Mutating a nanobody against a bacterial SnoaL-like domain-containing protein

A loop proline is the most distinctive residue of this site on a bacterial SnoaL-like domain-containing protein. It offers a binder both a nonpolar ring to lean against and a backbone carbonyl for hydrogen bonding.

Target sequence: MIIDEVADRFFAAIESGDTDALLALYAPDAVIWHNEDGTEQTVEQNLRVLRWLTRTVADLEYRDVRRIVHDGGFVQQHLLTGTLPDGEDLAIPAGLFVDVADDHIVRINEYVDSAHLRPLLTTRRTNR

Starting nanobody: EVQLVESGGGLVQPGGSLRLSCAASGFTIGDSMLSWVRQAPGKGLEWVATIMSKNGNTYYVDSVKGRFTISRDNAKKSLYLQMNSLRAEDTAVYYCARRRRKKKKKGGSSREEHRGQGTLVTVSS

Predicted structure:
Amino acid sequence: MIIDEVADRFFAAIESGDTDALLALYAPDAVIWHNEDGTEQTVEQNLRVLRWLTRTVADLEYRDVRRIVHDGGFVQQHLLTGTLPDGEDLAIPAGLFVDVADDHIVRINEYVDSAHLRPLLTTRRTNR
Amino acid sequence: EVQLVESGGGLVQPGGSLRLSCAASGFTIGDSMLSWVRQAPGKGLEWVATIMSKNGNTYYVDSVKGRFTISRDNAKKSLYLQMNSLRAEDTAVYYCARRRRKKKKKGGSSREEHRGQGTLVTVSS
Repeated sequence: MIIDEVADRFFAAIESGDTDALLALYAPDAVIWHNEDGTEQTVEQNLRVLRWLTRTVADLEYRDVRRIVHDGGFVQQHLLTGTLPDGEDLAIPAGLFVDVADDHIVRINEYVDSAHLRPLLTTRRTNR
Repeated sequence: EVQLVESGGGLVQPGGSLRLSCAASGFTIGDSMLSWVRQAPGKGLEWVATIMSKNGNTYYVDSVKGRFTISRDNAKKSLYLQMNSLRAEDTAVYYCARRRRKKKKKGGSSREEHRGQGTLVTVSS
């Protein structure tokens, strides 16, 4: 599998909420880091976040994708879009540095502006 | 084609309850993110509650949490809003709404929204 195909499958799996596909694309000891909180997530922790994201945001879509593939992985910028439960638009520009080995993602470093995340973080509230 | 018809509004005393219904046609109700929105006299539209298409998770504006419950019945093609402990500030025309993004051929997307004509809820002593 070429690195560009690994990347295409990864983002498509997020758009469709296919967590089994996501698990298959991660190396077991992969690390996912976000600049927002500076923490390193395990695969299990990251899949919980992605599962929540794909179930909470309607019509999740990666747009304006610009990707550069290199021997050890890829770099991508994009606009992540969708519709929040209150009907407001989600629009998150992001930059990612992704390491790929043996057709598996081994590390993601993701950079976002916290201001763009705020509407999504507000949506985490769920009541009856 | 797409139709949403609200019913169940009326006059009720503070502390009372009402159950609003929305009959849906022209789409598969279980595949859509569905919401209740309301418009109080002289005010803009306010989002009230949403039920998500896939997992059935529900979301509410803070002012109605614990008092209102959104639900759906896919077999009856209906959306519901159970409203308990009603207050004067809940007085509004209530609409059920379907909102989704539709991809355009040349990239980008457009927003698509459908609402019914609404049902009036009046909470008055």

All structures and effects on binding described here are computed predictions, not laboratory measurements. Numbering runs sequentially along each chain and follows no antibody scheme.

At the start, binder W47, T50, M52 and Y59 surround that proline, target P85. From CDR3, R101 and R111 form salt bridges with target D89, while R99 hydrogen-bonds to the backbone of target G87. Each variant is built on and compared with the reference, meaning the best design so far.

1. With R to S at position 111 in CDR3, predicted affinity decreases. The arginine pairs with target D89, and the serine variant has no reliably placed complex. The starting design probably depends on that charge pair, and it remains the reference.

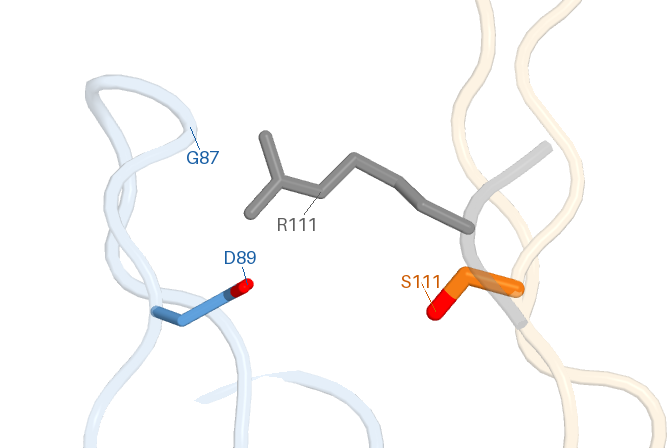
R to S at position 111 near target G87 and D89, with the old side chain gray, the new one orange and target residues blue. These views use one predicted model apiece and draw its polar contacts as dashes; some don't hold up in repeat predictions, and the text doesn't count them.

2. Mutating N to D at position 57 in CDR2 makes the modelled interaction stronger. The asparagine has no consistent partner, whereas the similarly sized aspartate forms a salt bridge with target R55, the likely source of the gain. Binder M33 also settles against target T83. This variant becomes the reference.

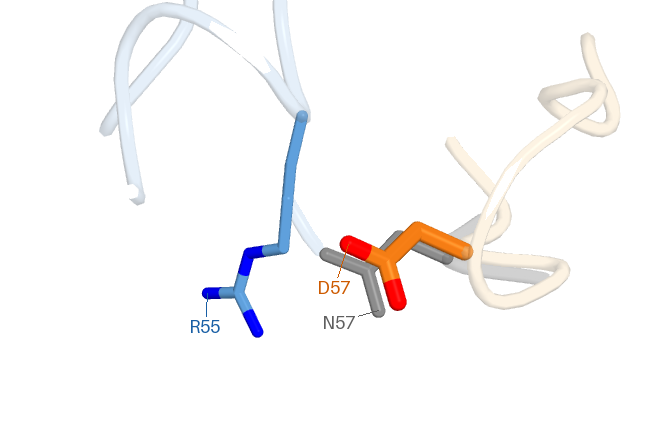
N to D at position 57, beside target R55.

3. This variant combines D to N at position 57 with R to Y at position 99 in CDR3, and predicted affinity decreases sharply. No dependable pose emerges. The reference's salt bridge to target R55 is given up, along with the arginine lying against target G87. Since the starting design docks with N57, suspicion falls on the tyrosine. Neither mutation is kept.

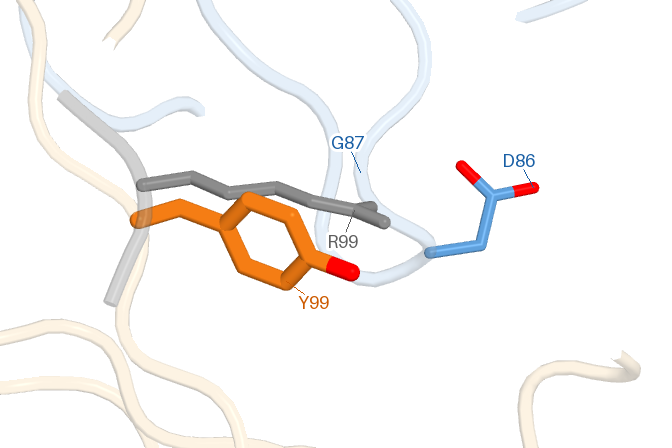
R to Y at position 99, with target D86 and G87.

4. The modelled interface improves with Y to F at position 59 in CDR2. The ring keeps target P85, T123 and N127 and adds T56 and T126, while the neighbouring binder backbone gains hydrogen bonds to target T126 and N127. Removing the hydroxyl may let the ring sit more snugly against these helices, although binder M33 loses target T83. F59 is carried forward.

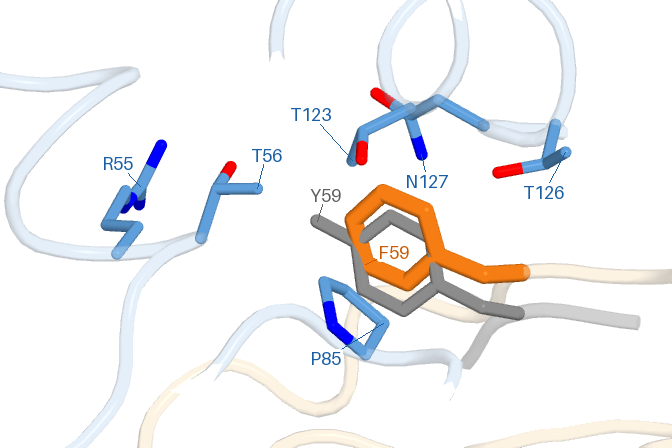
Y to F at position 59, among target T56, P85, T123, T126 and N127.

5. When T to A at position 50, G to R at position 108 and R to L at position 111 come together, the modelled interaction gets weaker. In CDR2, A50 still touches target P85 but has no hydroxyl for its backbone. In CDR3, R108 brings positive charge near target R63, and L111 gives up the salt bridge to target D89, though binder R99 gains one. Any of these mutations could be responsible, and all are dropped.

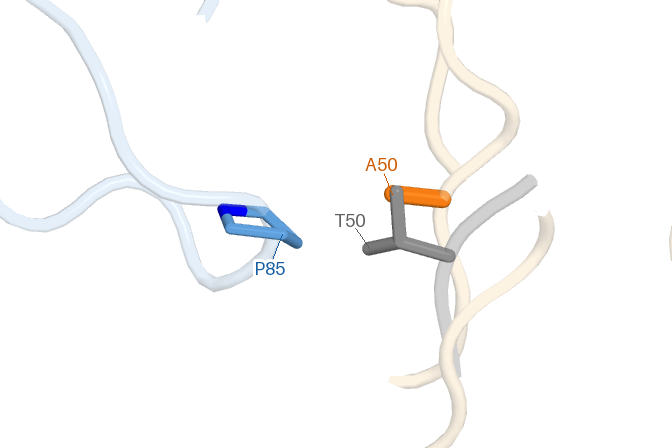
T to A at position 50, next to target P85.

6. R to Y at position 99, now alone, produces a large decrease in predicted affinity. The arginine rests against target G87 and hydrogen-bonds to its backbone, while the tyrosine variant cannot be placed with confidence. In this version of CDR3, a rigid ring apparently cannot stand in for the flexible, charged side chain. The reference is unchanged.

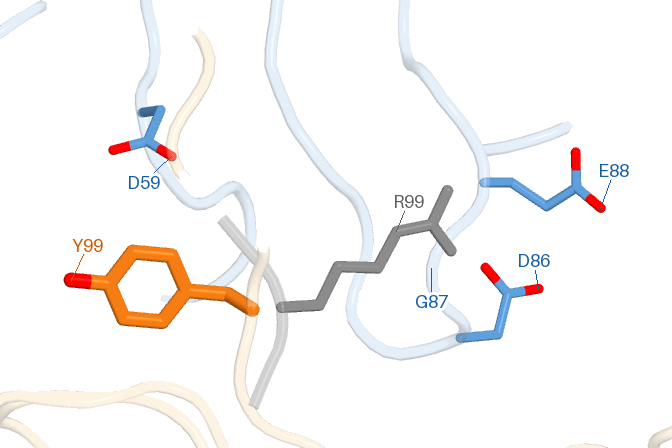
R to Y at position 99, overlaid on the earlier design's pose, with target D59, D86, G87 and E88.

7. After S to P at position 53 in CDR2, predicted affinity increases. Neither residue makes a lasting target contact, so the effect looks indirect, perhaps through proline restricting the loop. Binder M33 gains target A58 and T83, and binder M52 trades target P85 for V57, while some contacts with target T126 and N127 disappear. The proline is kept.

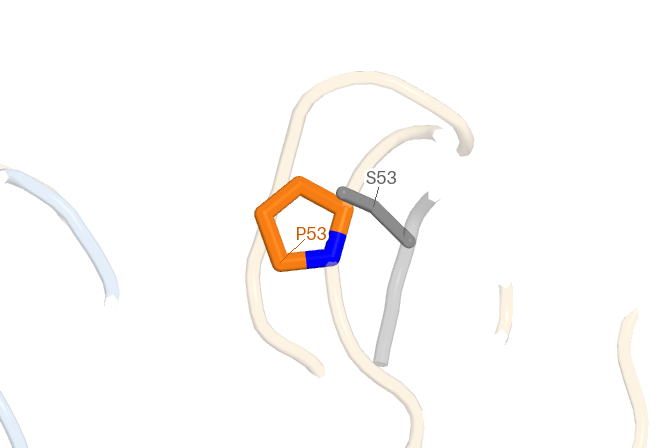
S to P at position 53, with no target residue close enough to draw.

8. Pairing S to Y at position 35 in CDR1 with F to D at position 59 makes the modelled interface deteriorate badly. In the reference, S35 only grazes target P85 and F59 covers target T56 and P85; the variant has no convincing pose. Tyrosine may crowd the proline, or aspartate may put charge where a ring fits better. Both are discarded.

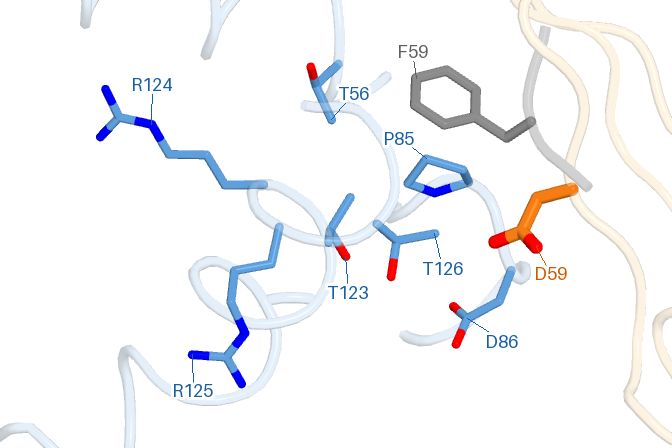
F to D at position 59, with target T56, P85, D86 and T123 to T126.

9. The next variant carries M to Q at position 33, R to N at position 101 and R to Y at position 111, and predicted affinity decreases. In CDR1, Q33 exchanges methionine's packing against target A58 and T83 for a hydrogen bond to the P85 backbone. In CDR3, N101 only brushes target D59, and Y111 loses target D89. The pose also shifts, so no single cause can be assigned. The reference stands.

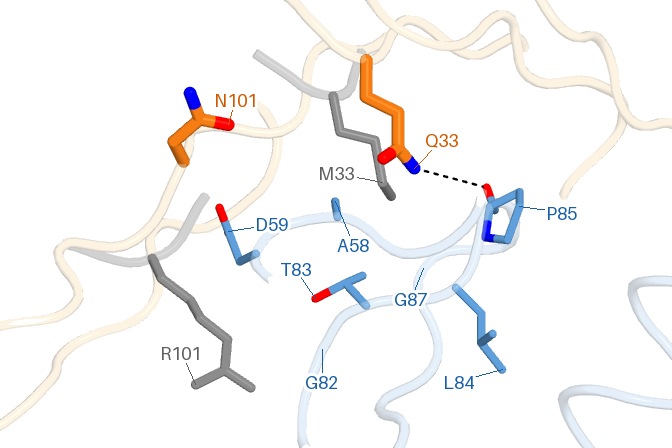
M to Q at position 33 and R to N at position 101, near target A58, D59, T83 and P85.

10. The modelled interaction gets stronger with N to E at position 55 in CDR2 plus R to S at position 111. Like the asparagine, E55 lies against target R55, now with a complementary charge, though no salt bridge appears. S111 holds target D89 by a hydrogen bond in place of the salt bridge, and binder R101 gains target G82. Serine alone was unfavorable in variant 1, so the glutamate or the intervening mutations may make the difference. Both enter the reference.

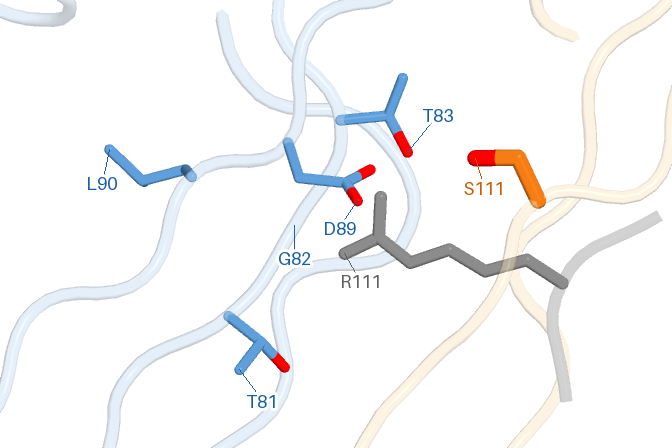
R to S at position 111, with target T81, G82, T83 and D89.

11. Restoring earlier residues through D to N at position 57, F to Y at position 59 and S to R at position 111 makes the modelled interaction much weaker. N57 loses the salt bridge to target R55. Y59 hydrogen-bonds to target T56 but no longer packs against it or T123, and R111 regains its bridge to target D89. The result agrees with variants 2 and 4, though the contributions cannot be separated. None is retained.

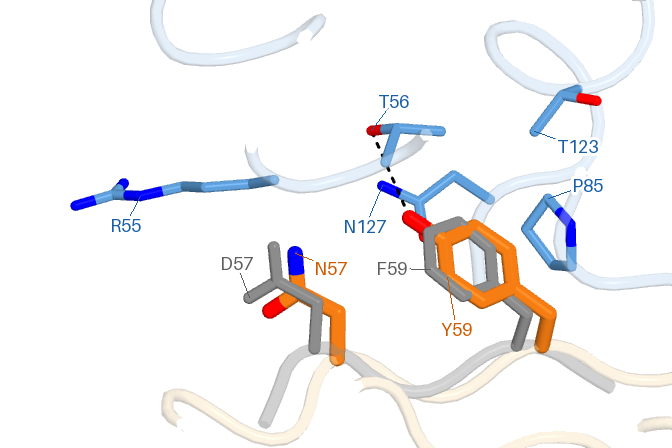
F to Y at position 59 and D to N at position 57, with target R55, T56, P85, T123 and N127.

12. With R to Y at position 99, R to T at position 100 and E to M at position 113, all in CDR3, the modelled interface improves. Y99 gives up arginine's hydrogen bond to target G87 and lies against target T83 and G87. Position 100 still only skims target D59, and position 113 still has no stable partner. Binder R101 and S111 gain hydrogen bonds along target T83, G87 and D89. Given variants 3 and 6, the tyrosine seems to need a suitable loop around it, supplied by its companions or by earlier mutations. All three are carried forward.

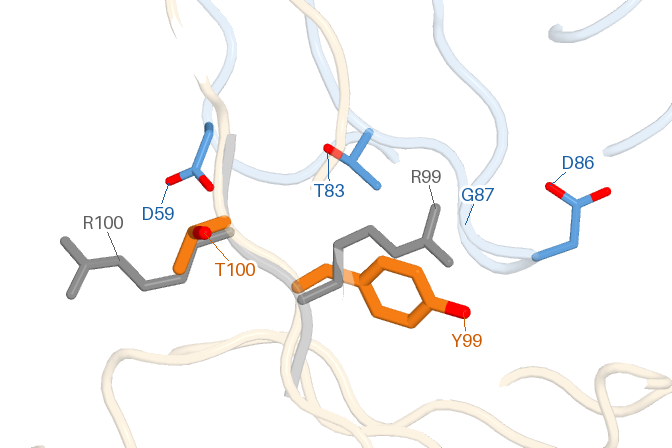
R to Y at position 99 and R to T at position 100, near target D59, T83, D86 and G87.

13. M to Y at position 52 in CDR2 decreases predicted affinity steeply. Methionine touches target A58 and P85. Tyrosine keeps those, adds target R55, T56 and V57, and hydrogen-bonds to the target backbone at T56 and T83. These extra contacts do not explain the result, although binder D57 stops packing against target R55, which may signal crowding. Methionine stays.

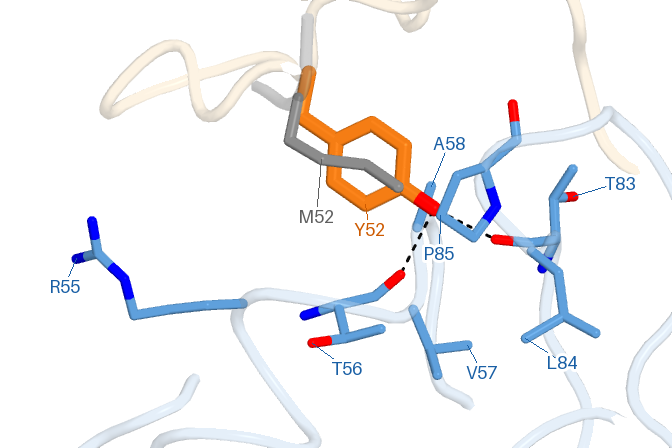
M to Y at position 52, among target R55, T56, V57, A58, T83 and P85.

14. The modelled interaction gets weaker with M to I at position 33. Isoleucine retains target A58 and T83 but loses P85. The shorter, branched side chain probably cannot span the patch, and contacts gained elsewhere do not compensate. The reference keeps M33.

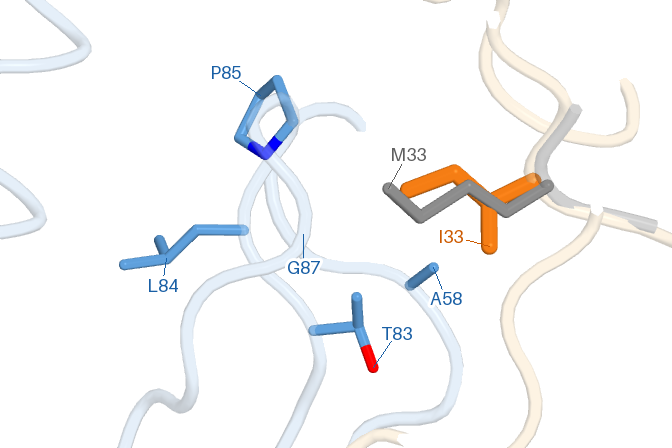
M to I at position 33, with target A58, T83 and P85.

15. Combining M to T at position 33 with G to L at position 108 causes the modelled interface to deteriorate severely. T33 loses target T83 and P85 and scarcely reaches A58. L108 meets target L79 but lacks the glycine's backbone hydrogen bond to target R63. Lost reach at 33 would fit the previous variant, but the leucine may contribute too. Both are set aside.

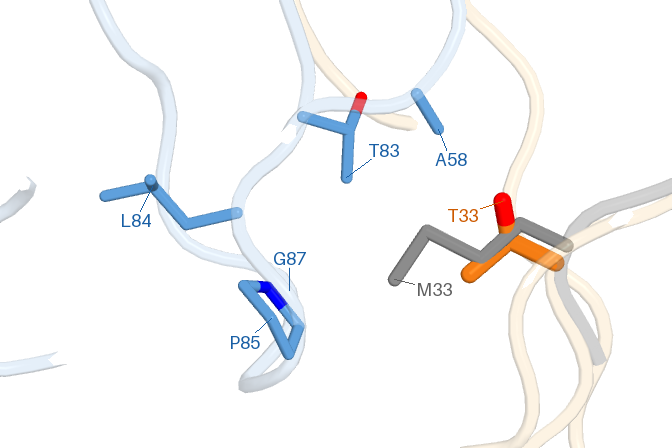
M to T at position 33, near target A58, T83 and P85.

16. With F to L at position 59, predicted affinity decreases greatly. Phenylalanine lies against target T56, P85 and N127, whereas leucine ends up against target R66, I68 and V75 in a different pose. This suggests that holding the original site takes a broad aromatic ring as well as hydrophobicity. Leucine is not adopted.

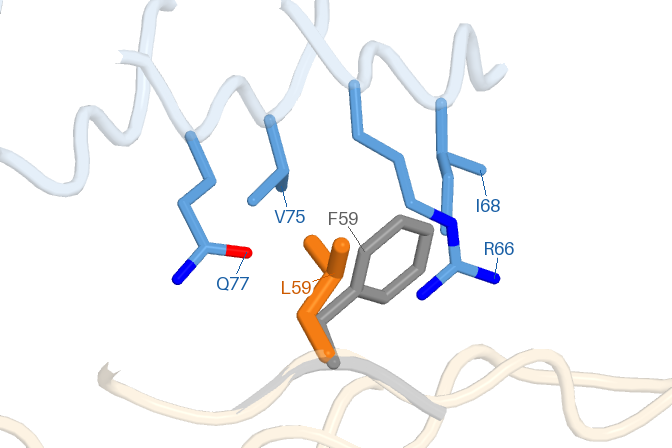
F to L at position 59, with the old binder overlaid on the new pose beside target R66, I68, V75 and Q77.

The best design overall is variant 12, with a confidently modelled interface and much higher predicted affinity than the start. Its new residues are P53, E55, D57, F59, Y99, T100, S111 and M113.

Final nanobody: EVQLVESGGGLVQPGGSLRLSCAASGFTIGDSMLSWVRQAPGKGLEWVATIMPKEGDTFYVDSVKGRFTISRDNAKKSLYLQMNSLRAEDTAVYYCARYTRKKKKKGGSSSEMHRGQGTLVTVSS

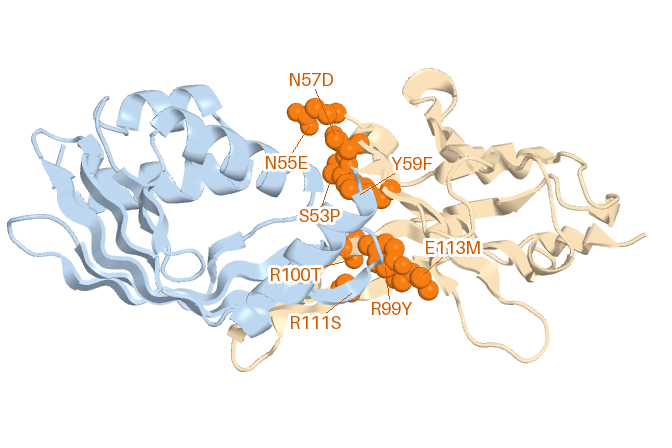
The whole final complex, with the target pale blue, the binder pale orange and side chains that differ from the start as orange spheres.

The predictions favor a binder that encloses target P85 with largely nonpolar side chains: flexible methionines at 33 and 52, phenylalanine at 59, and W47 and T50, which also hydrogen-bond to the proline's backbone. They favor an aspartate at 57 facing target R55 and a proline at 53 that may shape CDR2. E55 suits the same basic patch, though it is never tested alone.

In CDR3, the favored arrangement has R101 and S111 making polar contacts along target G82 to D89, with Y99 against target T83 and G87. Y99 and S111 depend on context, since each lowers predicted affinity when introduced alone into an earlier design. The predictions argue against shorter branched residues at 33, tyrosine at 52, losing the charge at 57 and removing the ring at 59. Less certainly, because those mutations come in groups, they also argue against replacing binder T50, R101 or G108.